User: How does a binder grip a mostly helical surface where leucines, alanines and aromatic rings lie beside charged side chains? It has to cover the greasy parts without stranding the polar ones away from water. My target is a 2'-5' RNA ligase family protein from Sphingosinicellaceae, and the binder is a nanobody.

Target: MTDTATPSATDHRPLILTAQLDRTAAARFEALRRAHFPPERNIVPAHVTLFHQLPGSTLDAVVAHLLAVARAQPVLMADVAPPRSLGNGVAFDLRCPELTTLHADLAAHWAGLTIAQDHGRLRPHVTVQNKVSAATAAATLQLLAADFMPWRVQVTGVTLWRYLGGPWQHIRDIGFRAPRR

Starting nanobody: EVQLVESGGGLVQPGGSLRLSCAASGRTSSVTIMAWYRQAPGKGRELVAGITKKGKTFYADSVKGRFTISRDNAKNTLYLQMNSLRPEDTAVYYCVALFPLGFGRLRPPDGDFLYWGQGTLVTVSS

Reply: The structures and binding effects here are all computed, so experiments might disagree. Numbering runs sequentially along each chain, not by an antibody scheme. Each mutant is made from the template, meaning the best nanobody so far.

User: Binder Ile33 in CDR1 rests on target Leu143 and Ala146, while Pro109 in CDR3 has no steady contact. I claim Ile33Asn + Pro109Trp binds better than the template. Agree or disagree?

Reply: Disagree; it is predicted to bind far worse. No reliable pose emerges. A polar amide may suit that hydrophobic spot poorly, but the bulky tryptophan could also be responsible.

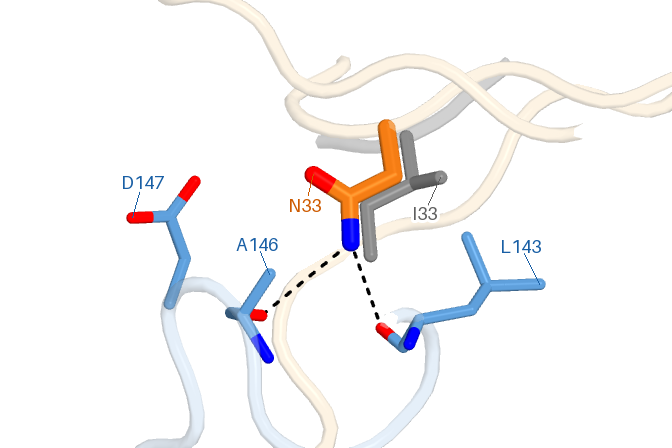
Ile33Asn is shown with the old side chain in gray, the new one in orange, and target Leu143, Ala146 and Asp147 in blue. Dashes in these pictures mark polar contacts in a single prediction; the text goes by what most predictions agree on, which may be fewer bonds.

User: Phe58 in CDR2 lies against target Gln142, Leu143 and Ala146. Is Phe58His an improvement?

Reply: No, it is a large predicted step backward. The nanobody can no longer be placed with confidence. Histidine keeps a ring but is much more polar, which suggests this helix needs a greasier partner.

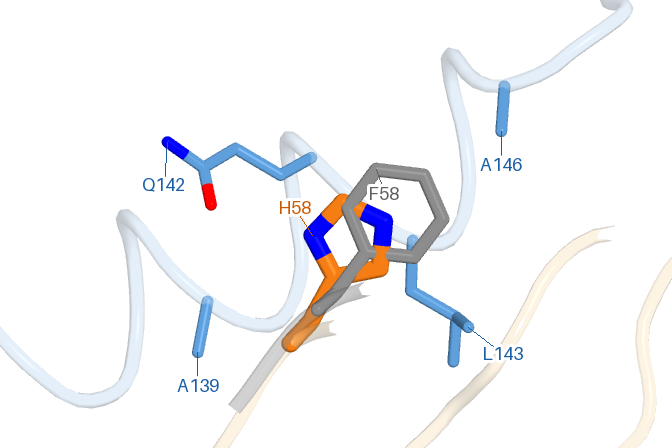
Phe58His is shown with target Ala139, Gln142, Leu143 and Ala146.

User: Phe113 in CDR3 covers target Arg28, Ala31 and Leu32. Could Phe113Glu weaken the interaction?

Reply: Yes, it is expected to weaken it greatly. There is no dependable pose. Glutamate could in principle pair with the arginine, but probably cannot replace a ring covering nonpolar surface.

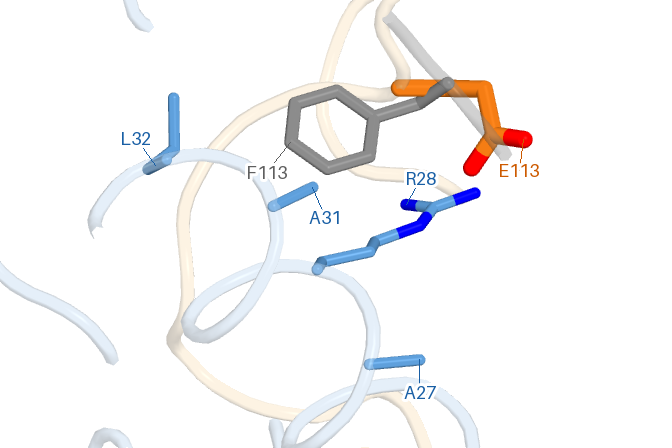
Phe113Glu is laid onto the template's pose beside target Arg28, Ala31 and Leu32.

User: Pro100 in CDR3 only grazes target Arg28. True or false: Pro100Ala binds less tightly.

Reply: True, it is predicted to bind less tightly. The alanine makes no steady contact, and binder Thr52 leaves target Asp147. Proline's rigidity may help shape the loop.

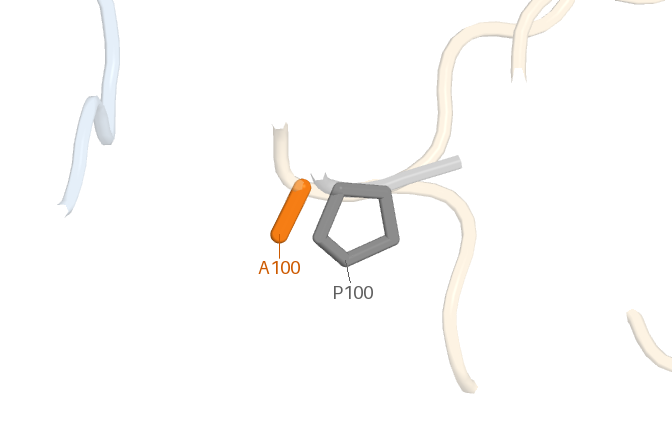
Pro100Ala is shown with no target residue close enough to draw.

User: Leu114 in CDR3 brushes target Ala31, Leu32 and Ala35. Suppose I say Leu114Met is a better binder. Do you agree?

Reply: I agree, it is predicted to bind better, and it becomes the template. Met114 settles on target Ala35, perhaps because a flexible, unbranched chain fits the helix more easily. Elsewhere, binder Gly104 gains a backbone-to-backbone hydrogen bond with target Pro150, while binder Thr52 loses target Asp147.

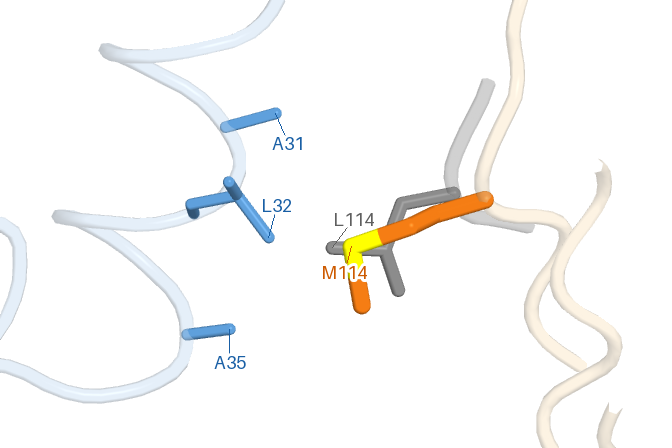
Leu114Met is shown with target Ala31, Leu32 and Ala35.

User: Binder Phe58 still meets target Gln142, Leu143 and Ala146. Does Phe58Tyr improve on the new template?

Reply: No, it is predicted to be on par, so phenylalanine stays. Tyrosine keeps target Gln142 and Ala146 but not Leu143, and binder Pro108 loses target Arg28. The six-carbon ring probably preserves nonpolar surface that histidine lacks.

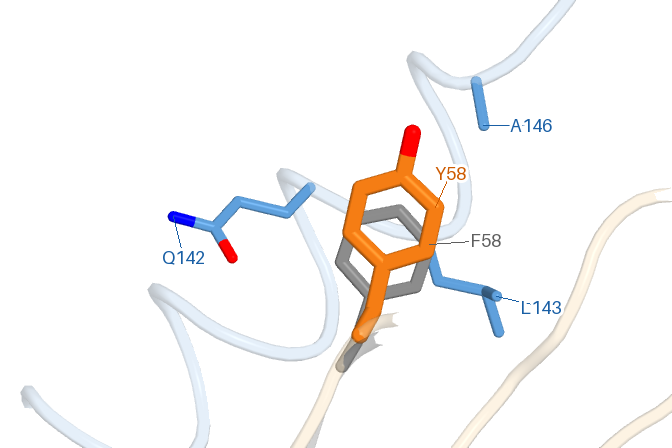
Phe58Tyr is shown with target Gln142, Leu143 and Ala146.

User: Leu101 in CDR3 nestles against target Leu32, Phe92 and Trp151, and its backbone hydrogen-bonds to target Arg28, which binder Pro109 grazes. Could Leu101Ile + Pro109Arg weaken binding?

Reply: Yes, the predicted loss is large. Ile101 keeps only target Leu32, and Arg109 finds no steady partner. Branching next to the backbone may keep isoleucine from reaching the aromatic rings, though the two mutations are not separated.

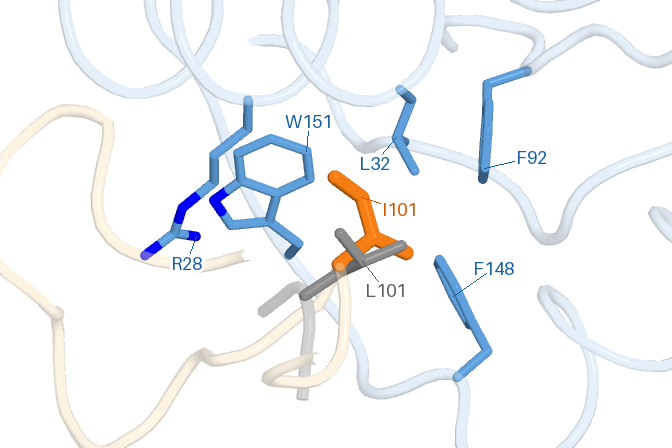
Leu101Ile is shown with target Arg28, Leu32, Phe92 and Trp151.

User: Leu98 in CDR3 has no steady contact, and binder Pro109 just reaches target Arg28. True or false: Leu98Glu + Pro109Tyr binds less tightly.

Reply: True, far less tightly in the prediction. No trustworthy pose remains, so contacts cannot explain the loss or assign it to either mutation.

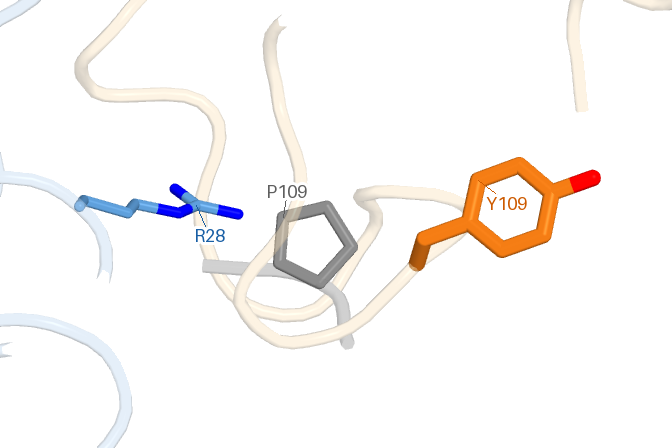
Pro109Tyr is laid onto the template's pose near target Arg28.

User: Binder Leu101 holds target Leu32, Phe92 and Trp151, with its backbone bonded to Arg28. I claim Leu101Glu is a better binder. Agree or disagree?

Reply: Disagree; modelled binding is far worse. Glutamate only skims target Arg28 and Met149, and binder Gly104 loses its bond to target Pro150. Binder Tyr37 and Leu98 pick up target Leu143 without compensating. A carboxylate is probably too costly to bury in this hydrophobic pocket.

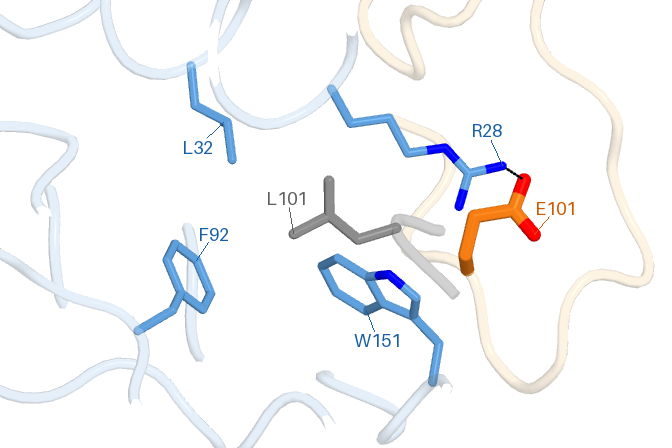
Leu101Glu is shown with target Arg28, Leu32, Phe92 and Trp151.

User: Ser30 in CDR1 makes no lasting contact with the target. Is Ser30Gly an improvement?

Reply: Yes, a predicted improvement, and it joins Leu114Met in the template. Glycine makes no steady contact either, but binder Leu101 now also leans on target Arg28. Extra backbone freedom might let the loops settle, though local contacts do not explain the gain.

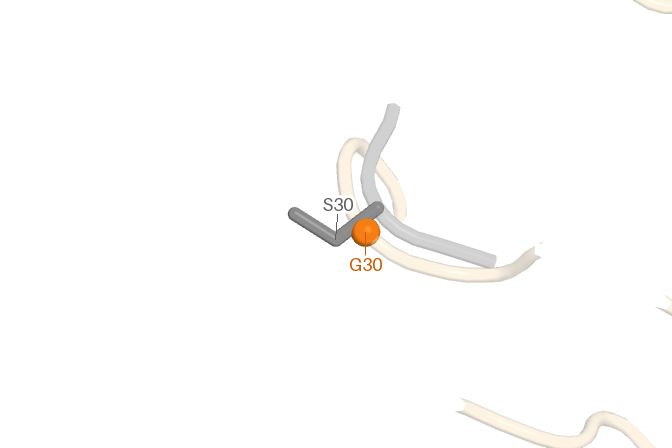
Ser30Gly is shown with no target residue near enough to draw.

User: Tyr59 in CDR2 brushes target Ala139, and Gly104 in CDR3 has that backbone bond to target Pro150. Could Tyr59Arg + Gly104Leu weaken the interaction?

Reply: Yes, it is expected to weaken it sharply. Arg59 still brushes target Ala139, but Leu104 loses the bond and merely grazes target Arg28. Binder Pro108 also leaves target Thr24. The loop may need a shape that glycine adopts easily, although the new arginine could share the blame.

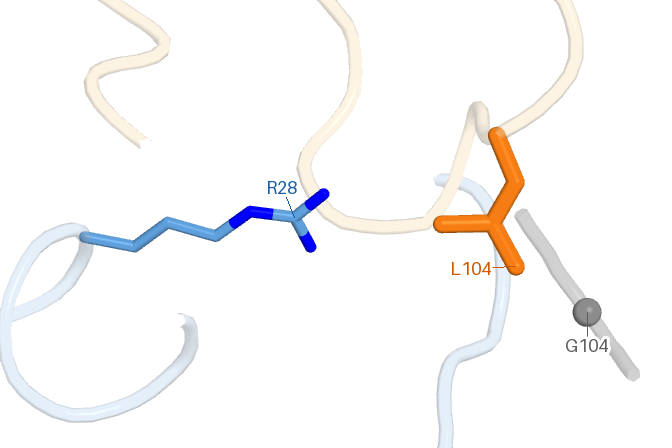
Gly104Leu is shown near target Arg28, with the template laid onto the mutant's pose.

User: Binder Phe58 now touches target Gln142 and Ala146, and binder Pro109 still grazes target Arg28. True or false: Phe58Ile + Pro109Asp binds less tightly.

Reply: False; it is predicted to bind more tightly, and both mutations enter the template. Ile58 sits on target Ala139, Gln142 and Leu143, while Asp109 has no steady contact. New hydrogen bonds link binder Thr32 to target Asp147 and the backbone of binder Phe103 to target Arg28. Isoleucine may fit the helix better, and aspartate may attract that arginine from a distance, but neither can be credited alone.

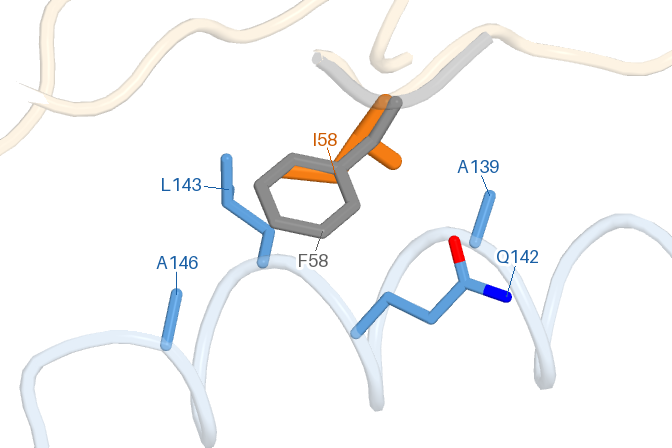
Phe58Ile is shown with target Ala139, Gln142, Leu143 and Ala146.

User: In this template, binder Phe113 lies on target Arg28 and Leu32. Would you agree that Phe113Glu makes a better binder here?

Reply: I disagree; predicted binding is again far worse, with no reliable pose. The same result in two backgrounds suggests this spot needs nonpolar cover more than an opposite charge.

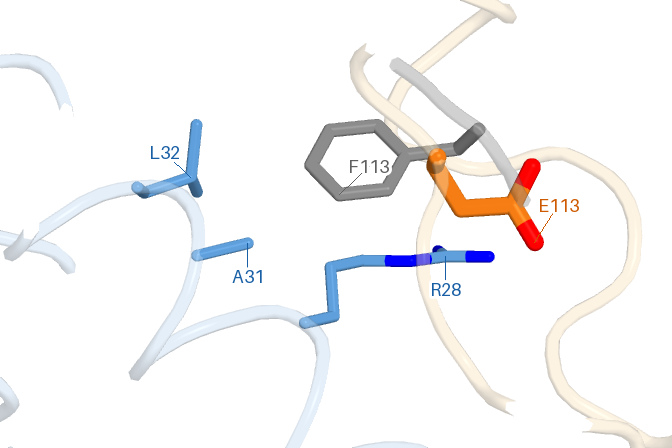
Phe113Glu is shown with target Arg28, Ala31 and Leu32.

User: Binder Ile58 contacts target Ala139, Gln142 and Leu143. Binder Leu101 contacts target Arg28, Leu32, Phe92 and Trp151, keeping its backbone bond. Is Ile58Phe + Leu101Phe an improvement?

Reply: No, it is computed to be a large step backward. Phe58 returns to target Gln142 and Ala146. Phe101 meets target Phe29, Leu32, Phe148 and Trp151, but loses Phe92 and Arg28, hydrogen bond included. The larger ring may displace the backbone, though the reversal at position 58 may contribute too.

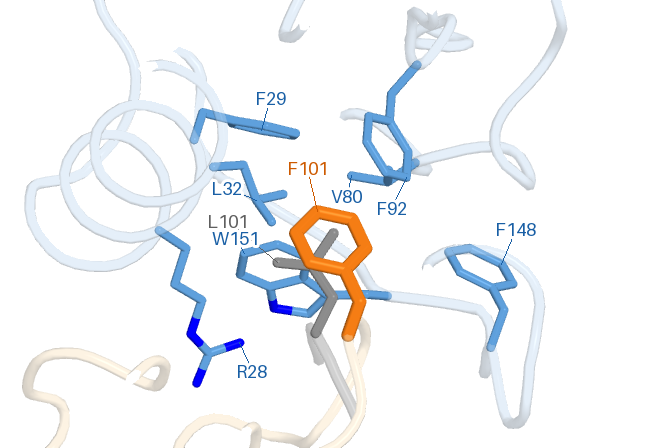
Leu101Phe is shown with target Arg28, Phe29, Leu32, Phe92, Phe148 and Trp151.

User: In CDR3, Phe99 skims target Asp147 and Pro100 now rests on target Met149. Could Phe99Thr + Pro100Leu weaken binding?

Reply: Yes, severely, according to the prediction. Thr99 has no steady contact, and Leu100 only brushes target Arg28. Binder Thr52 gains target Ala146 and Asp147, but binder Thr32 loses its bond to that aspartate, and binder Leu101 lets go of target Arg28. As with Pro100Ala, losing proline may unsettle the loop, although position 99 changes as well.

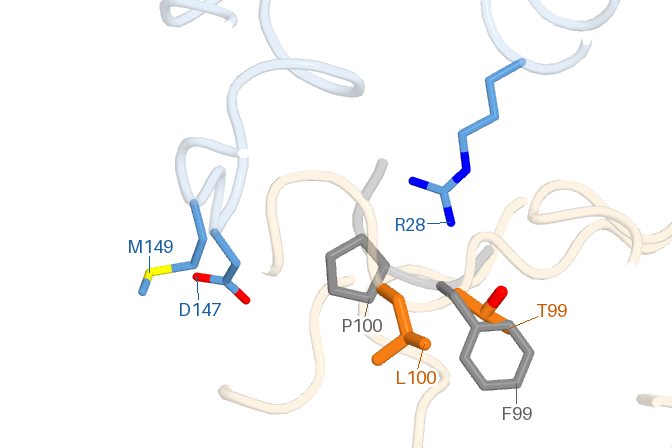
Phe99Thr + Pro100Leu is shown with target Arg28, Asp147 and Met149.

User: Which design comes out best?

Reply: The one carrying Ser30Gly + Phe58Ile + Pro109Asp + Leu114Met. It is predicted to bind far better than the start, with a confidently modelled interface.

Final nanobody: EVQLVESGGGLVQPGGSLRLSCAASGRTSGVTIMAWYRQAPGKGRELVAGITKKGKTIYADSVKGRFTISRDNAKNTLYLQMNSLRPEDTAVYYCVALFPLGFGRLRPDDGDFMYWGQGTLVTVSS

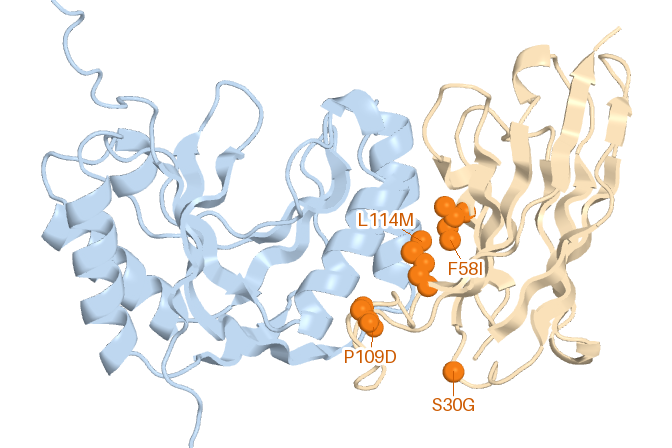
The final complex is shown with the target in pale blue, the binder in pale orange, and side chains that differ from the start as orange spheres.

User: What does this target want from a binder?

Reply: The predictions favor well-fitted nonpolar side chains edged by polar contacts. In CDR3, they favor Leu101 against target Leu32, Phe92 and Trp151, Phe113 over target Arg28 and Leu32, and Met114 joining framework Trp116 on target Ala35. Binder Ile33, Leu47 and Ile58 supply hydrophobic cover around target Leu143.

In the favored model, target Arg28 bonds to the backbones of binder Leu101 and Phe103. Binder Thr32 hydrogen-bonds to target Asp147, binder Tyr37 does so to target His36, and binder Arg105 forms a salt bridge with target Asp22.

The predictions also favor glycine at binder position 30, proline at 100 and, less certainly, glycine at 104, probably for loop shape. They argue against glutamate at 101 or 113 and histidine at 58. With the caution due to paired mutations, they also discourage asparagine at 33 and isoleucine or phenylalanine at 101, where shape seems to matter as well as greasiness.